# Reading a nanobody interface on RNA exonuclease 5

The starting design is a 121-residue nanobody modelled against the RRM domain of human RNA exonuclease 5, where it sits across a strand, the loop that follows it and the start of a nearby helix. Every structure and binding outcome here comes from computation, not experiment.

Target sequence: STVYAGPFSKNCNLRALKRLFKSFGPVQSMTFVLETRQPHLCIQYEVLEAAQLAIESLDGILVDGICIKVQRPVT

Starting nanobody: EVQLVESGGGLVKPGGSLRLSCAASGFTISNYLLAWFRQAPGKEREFVSAISKDGDTLYVDSVKGRFTISRDNAKNSLYLQMNSLRAEDTAVYYCAATSTDYISEKAMQYWGQGTLVTVSS

Computed backbone of the complex, before any changes:
Amino acid sequence: STVYAGPFSKNCNLRALKRLFKSFGPVQSMTFVLETRQPHLCIQYEVLEAAQLAIESLDGILVDGICIKVQRPVT
Amino acid sequence: EVQLVESGGGLVKPGGSLRLSCAASGFTISNYLLAWFRQAPGKEREFVSAISKDGDTLYVDSVKGRFTISRDNAKNSLYLQMNSLRAEDTAVYYCAATSTDYISEKAMQYWGQGTLVTVSS
């Protein structure tokens, strides 16, 4: 189950972000994506429930002053 | 025909500086995300820094404030200025390129052969 999160500050603490998203359940992979202006994070969770919890918990929060979006990728 | 060739590695004392260069041939870098990875002895290759086609940068936490990635599309080249070097920075440094936005080893389409950086007293 894949989740796409961002944008983040280019100066964000990458270890802290990885820890935050891992807290919702087992992660198969986690890849930074450097789009036009700001990094995003693509997370593959091993279980669907972890992906849903991450979306419900983190969508719309402020990280380093930026309101982030956490969602399933559009397919 | 596609090549990425790193240069500028060497032996340097802790606290010193080095500037790595990566010259691309066989393609133009202008539409590519470029990155540096490094592999220390006995460890997996790890991300160091990336620069998008538009000049946006990302750095691994351990090098922020010490390393600066840059690109020169006119010279078809990528650079890494490394300051305040530490023993933990000892590794073979690789440049890599991808036409995607993804910063992972598996997303890289082209790789250089590597240049050795040794930081030692």

Residues are numbered sequentially along each chain, not by an antibody scheme. In the binder's CDR3 loop, D101 and I103 form backbone hydrogen bonds with target L34 and F32, while Y102 rests against target T31, V33 and C42. In CDR2, S52 meets target L34, D56 meets target R37, and L58 lies against target L14, F32 and P39. Framework residues D61 and K64 add hydrogen bonds to the target backbone around the start of the helix.

Each variant carries a mutation in the binder and is compared with the reference, the best design so far.

## I103S

Problem: What is the binding consequence of I103S, in CDR3?

Solution: Predicted binding is greatly reduced. Isoleucine leans on target L34 while its backbone bonds to target F32, and with serine the model finds no reliable docking arrangement. Serine has the same backbone groups, so the side chain probably helps hold them in place.

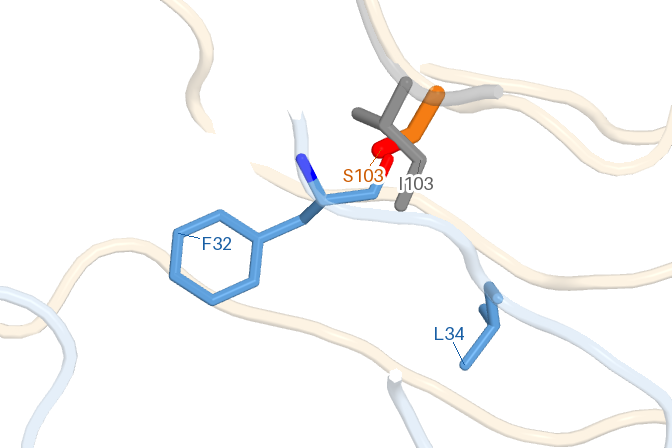
I103S overlaid on the reference pose beside target F32 and L34, with the old side chain gray, the new one orange and target residues blue. Each close-up shows one of several predicted models, with close polar atoms joined by dashes; the discussion ignores those that don't recur across predictions.

## A107F

Problem: How does A107F, in CDR3, affect the thermodynamic favorability of binding?

Solution: It goes down sharply in the prediction. Alanine has no consistent contact with the target, yet the phenylalanine variant cannot be placed with confidence. The contacts do not explain this, though a bulky ring might disturb the loop's shape.

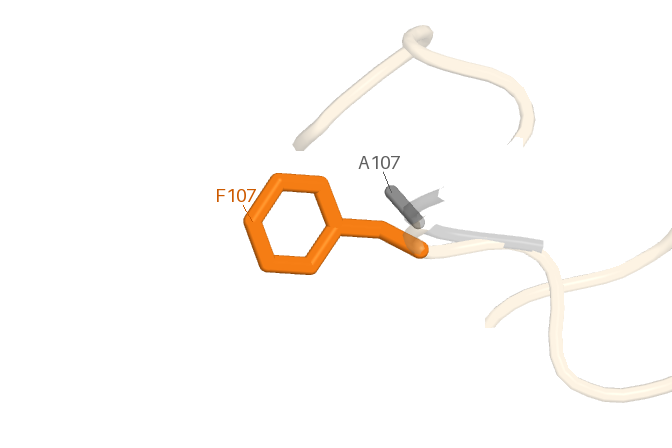
A107F overlaid on the reference pose, with no target residue near enough to draw.

## D101P

Problem: Briefly, what does D101P in CDR3 do to binding?

Solution: It greatly improves predicted binding. Aspartate touches target L34 and E35. Proline lies against target V33 and E35 and keeps the backbone hydrogen bond to target L34. Its ring may steady the loop, and it also removes a negative charge beside the target's glutamate. This variant becomes the reference.

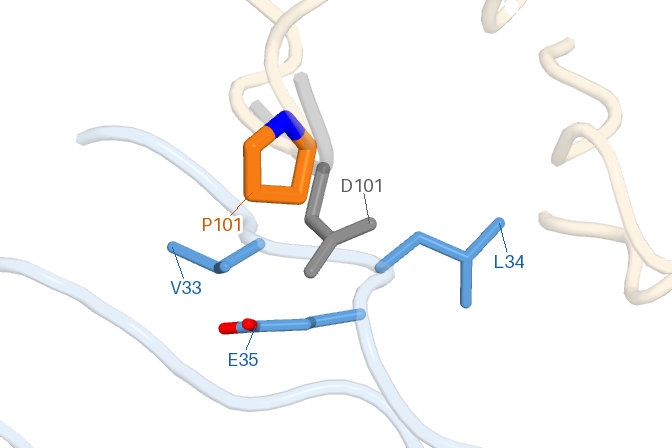
D101P with target V33, L34 and E35.

## S52D

Problem: Is S52D, in CDR2, likely to strengthen binding?

Solution: No, it is predicted to weaken it severely. Serine sits against target L34, whereas aspartate leaves the complex without a dependable pose. A charged group is probably costly to bury beside a leucine.

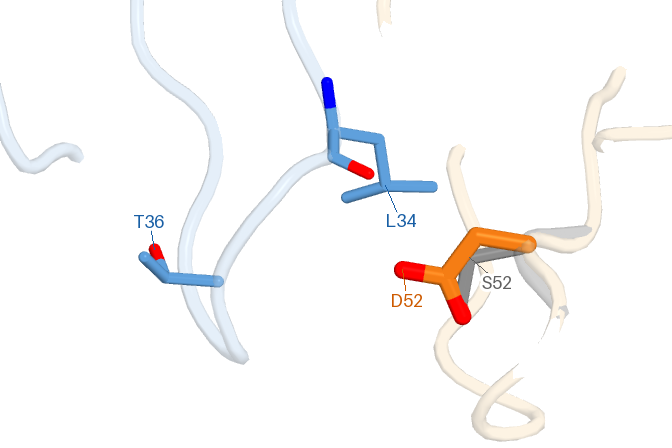
S52D overlaid on the reference pose, with target L34 and T36.

## L58V

Problem: Is binding lower or higher after L58V, in CDR2?

Solution: Much lower, by prediction. Leucine reaches a hydrophobic patch formed by target L14, F32 and P39, and with valine the docking becomes uncertain. Valine is also hydrophobic but is shorter and branches earlier, which suggests that reach and shape matter here.

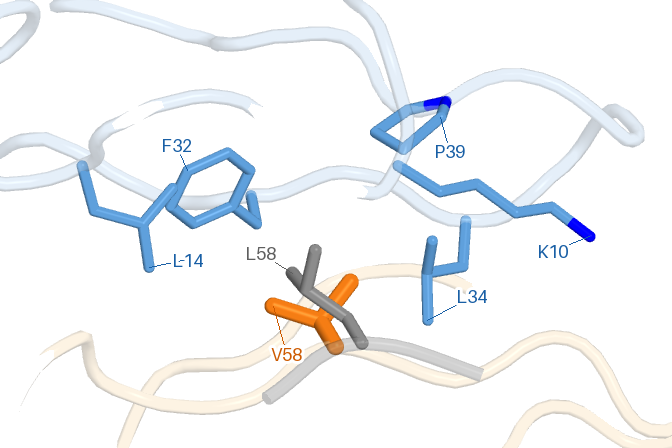
L58V with target K10, L14, F32, L34 and P39.

## L33R

Problem: Should L33R, in CDR1, be considered a gain-of-binding variant?

Solution: No, it loses a great deal of predicted binding. The binder's leucine only grazes target L34. Arginine makes a hydrogen bond to that residue's backbone, but binder I103 loses its packing against target F32. The long, charged side chain may unsettle CDR3 at a cost the new bond cannot repay.

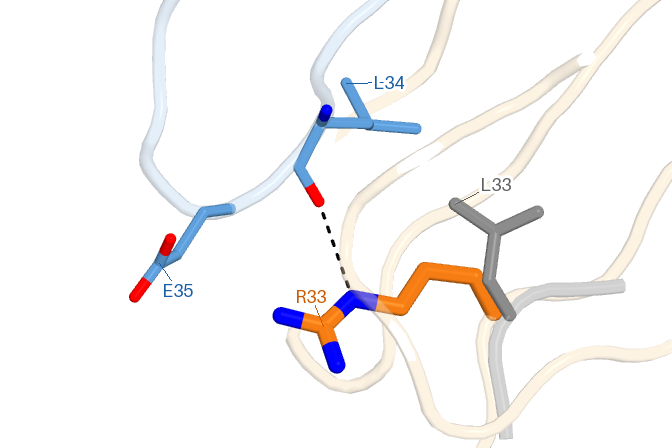
Binder L33R with target L34 and E35.

## P101L

Problem: What does P101L, in CDR3, mean for binding to the target?

Solution: Predicted binding is reduced. Leucine keeps the backbone bond to target L34 and the contact with target E35, but gives up target V33. Elsewhere, binder L33 gains contact with target L34 and binder D56 bonds to the backbone of target R37, without making up the loss. Since leucine is also uncharged, proline seems to offer more than the removal of a charge, perhaps rigidity or fit.

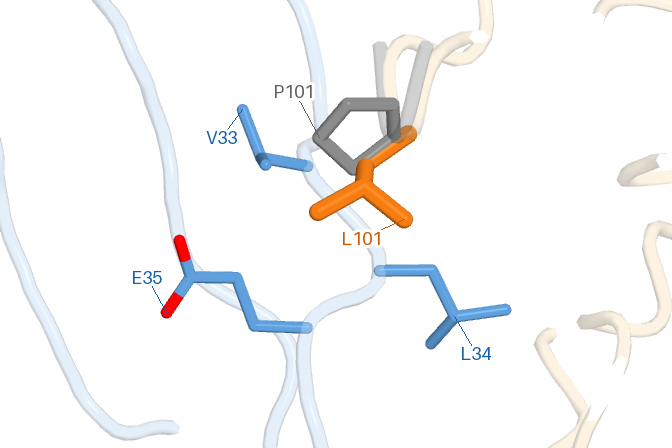
P101L with target V33, L34 and E35.

## Y102G

Problem: What happens to the favorability of binding with Y102G, in CDR3?

Solution: It falls steeply in the model. Tyrosine covers target T31 and V33, while glycine only brushes target T31 and F32. Removing the side chain likely leaves the strand's surface uncovered and makes the loop more flexible.

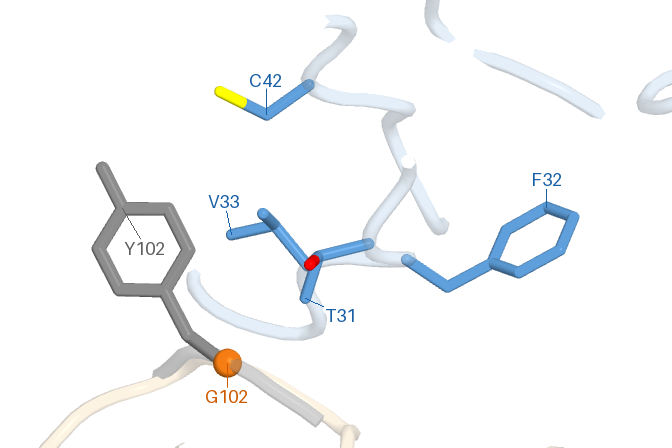
Y102G with target T31, F32, V33 and C42.

## L33Y

Problem: In short, how does L33Y in CDR1 affect binding?

Solution: It badly impairs predicted binding. Tyrosine presses against target L34, which the leucine hardly reaches, so the contacts alone do not account for the loss. The ring may be too large for the space among the binder's loops.

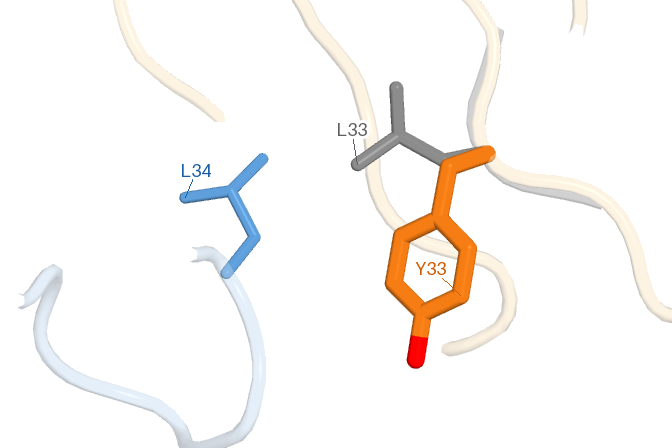
Binder L33Y with target L34.

## I103T

Problem: Is I103T, in CDR3, likely to tighten binding?

Solution: No, it is predicted to be about neutral. Threonine preserves isoleucine's backbone bond to target F32 and its packing against target F32 and L34, and adds another hydrogen bond to the F32 backbone. Target L34 gains contact with binder L33 and L58 but loses it with binder S52.

Threonine, unlike serine, shares isoleucine's branch at the beta carbon, so that shape may be what this position needs. The reference keeps isoleucine.

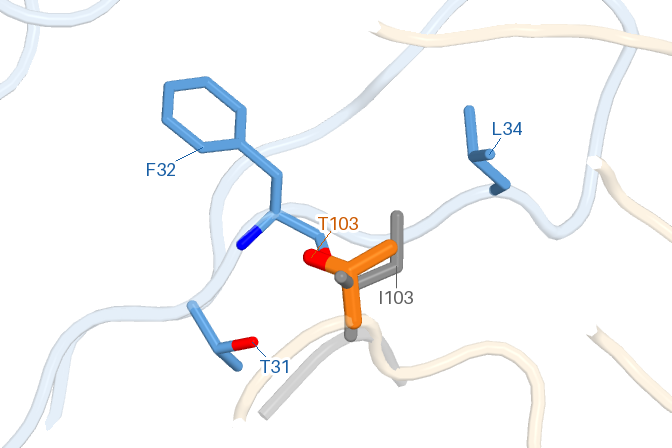
I103T with target T31, F32 and L34.

## S52T

Problem: Does S52T, in CDR2, leave binding lower or higher?

Solution: Lower, the model predicts. Serine and threonine both touch target L34, so the contacts show no clear cause. Taken with S52D, the result suggests a tight space where even an extra methyl group is unwelcome.

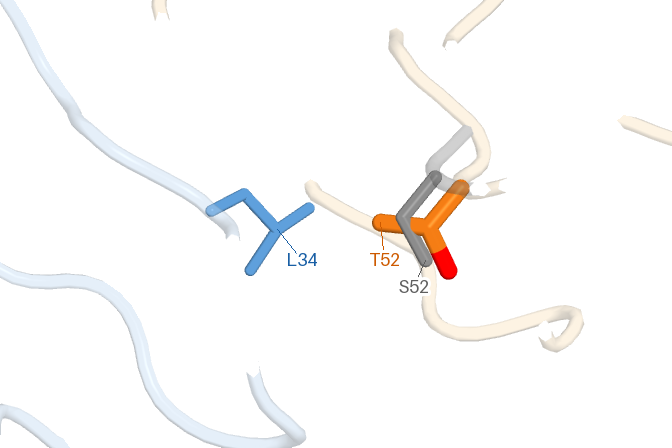
S52T with target L34.

## S104N

Problem: Does S104N, in CDR3, count as a gain-of-binding variant?

Solution: No, predicted binding is essentially unchanged. Serine only skims target T31 in the reference, while asparagine rests against it and forms a hydrogen bond. That bond may simply replace one with water, for little net gain. The mutation is not carried forward.

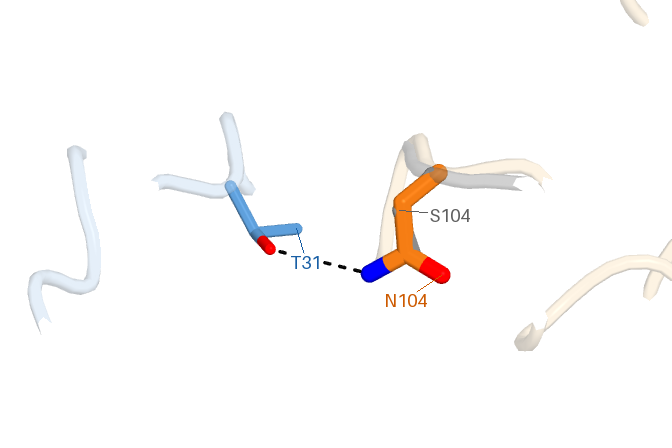
S104N with target T31.

## L33F

Problem: What is the consequence for binding of L33F, in CDR1?

Solution: Computed binding is much reduced. Phenylalanine turns leucine's glancing contact with target L34 into a fuller one, but binder I103 no longer packs against target F32. Arginine, tyrosine and phenylalanine all fare poorly here despite their different chemistry, which points to size as the shared problem.

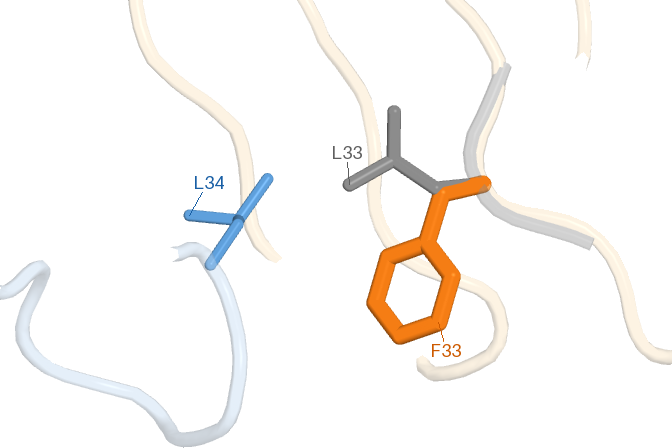
Binder L33F with target L34.

## D56Y

Problem: How is the thermodynamic favorability of binding affected by D56Y, in CDR2?

Solution: It goes up in the prediction. Aspartate touches target L34 and R37, while tyrosine extends along target L34, E35, T36 and R37. Covering this loop with a broad ring appears to be worth more than keeping a negative charge near the arginine. This variant, which also carries D101P, becomes the reference.

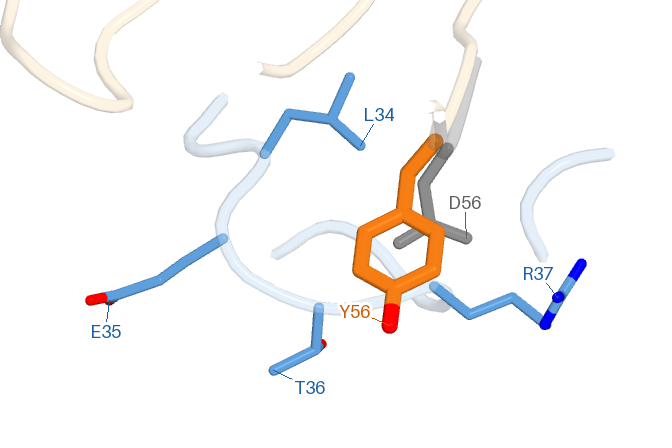
D56Y with target L34, E35, T36 and R37.

## Y102L

Problem: Briefly, what does Y102L in CDR3 do to binding?

Solution: It has no clear predicted effect. Tyrosine contacts target T31, V33 and C42, and leucine retains T31 and V33. Set beside the glycine variant, this suggests that hydrophobic bulk over the strand matters more than the ring or its hydroxyl. Tyrosine stays in the reference.

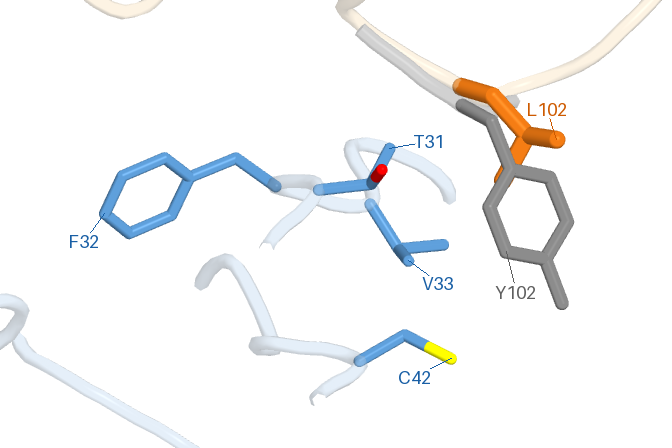
Y102L with target T31, F32, V33 and C42.

## L58D

Problem: Is L58D, in CDR2, likely to strengthen binding?

Solution: No, it is expected to weaken it greatly. Leucine nestles against target L14, F32 and P39, but the aspartate variant has no trustworthy placement. Like valine, aspartate probably fails to fill the patch, and it also brings a charge to a nonpolar surface.

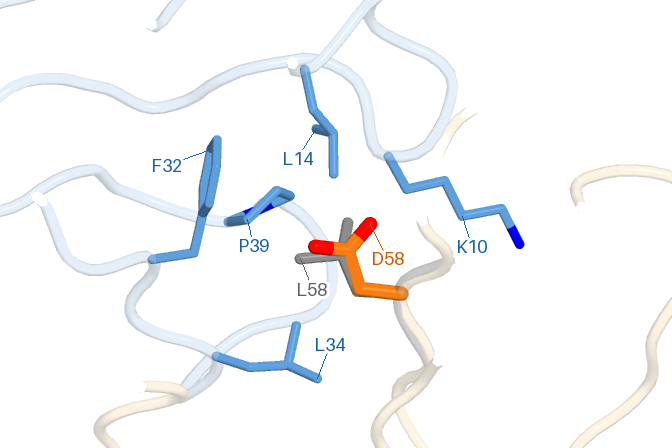
L58D overlaid on the reference pose, with target K10, L14, F32, L34 and P39.

## The final design

The best design overall combines D101P and D56Y, and its predicted binding is far better than that of the start. Its interface is modelled with confidence.

Final nanobody: EVQLVESGGGLVKPGGSLRLSCAASGFTISNYLLAWFRQAPGKEREFVSAISKDGYTLYVDSVKGRFTISRDNAKNSLYLQMNSLRAEDTAVYYCAATSTPYISEKAMQYWGQGTLVTVSS

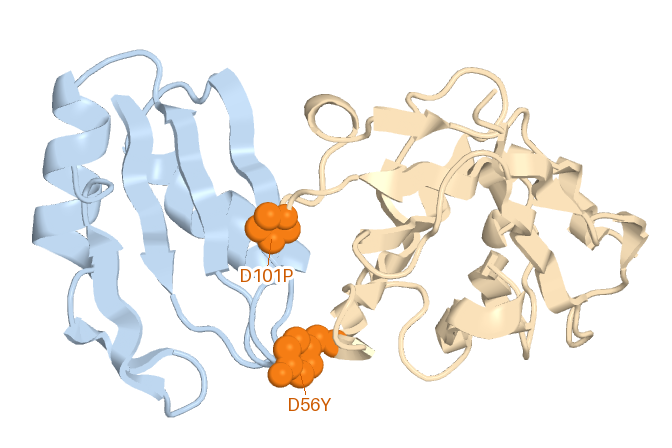
The final complex, with the target pale blue, the binder pale orange and the D56Y and D101P side chains as orange spheres.

## What this target wants from a binder

The predictions favor a CDR3 that pairs its backbone with target F32 and L34 and supports that pairing with well-fitted side chains. That means proline at binder position 101, a sizeable residue such as tyrosine or leucine at 102, and a beta-branched isoleucine or threonine at 103. Position 104 accepts serine or asparagine.

In CDR2, they favor a small serine at 52, a broad tyrosine at 56 along the target loop from L34 to R37, and leucine at 58 on the patch of target L14, F32 and P39. Binder D61 and K64 bond to the target backbone near the helix in both the starting and final designs, though no variant tests them.

The changes to avoid, by these predictions, are larger residues at binder positions 33, 52 and 107, a shorter or charged residue at 58, and trimming 102 to glycine or 103 to serine. An added contact or hydrogen bond is not enough by itself to improve predicted binding, probably because the new side chain must also fit among its neighbors.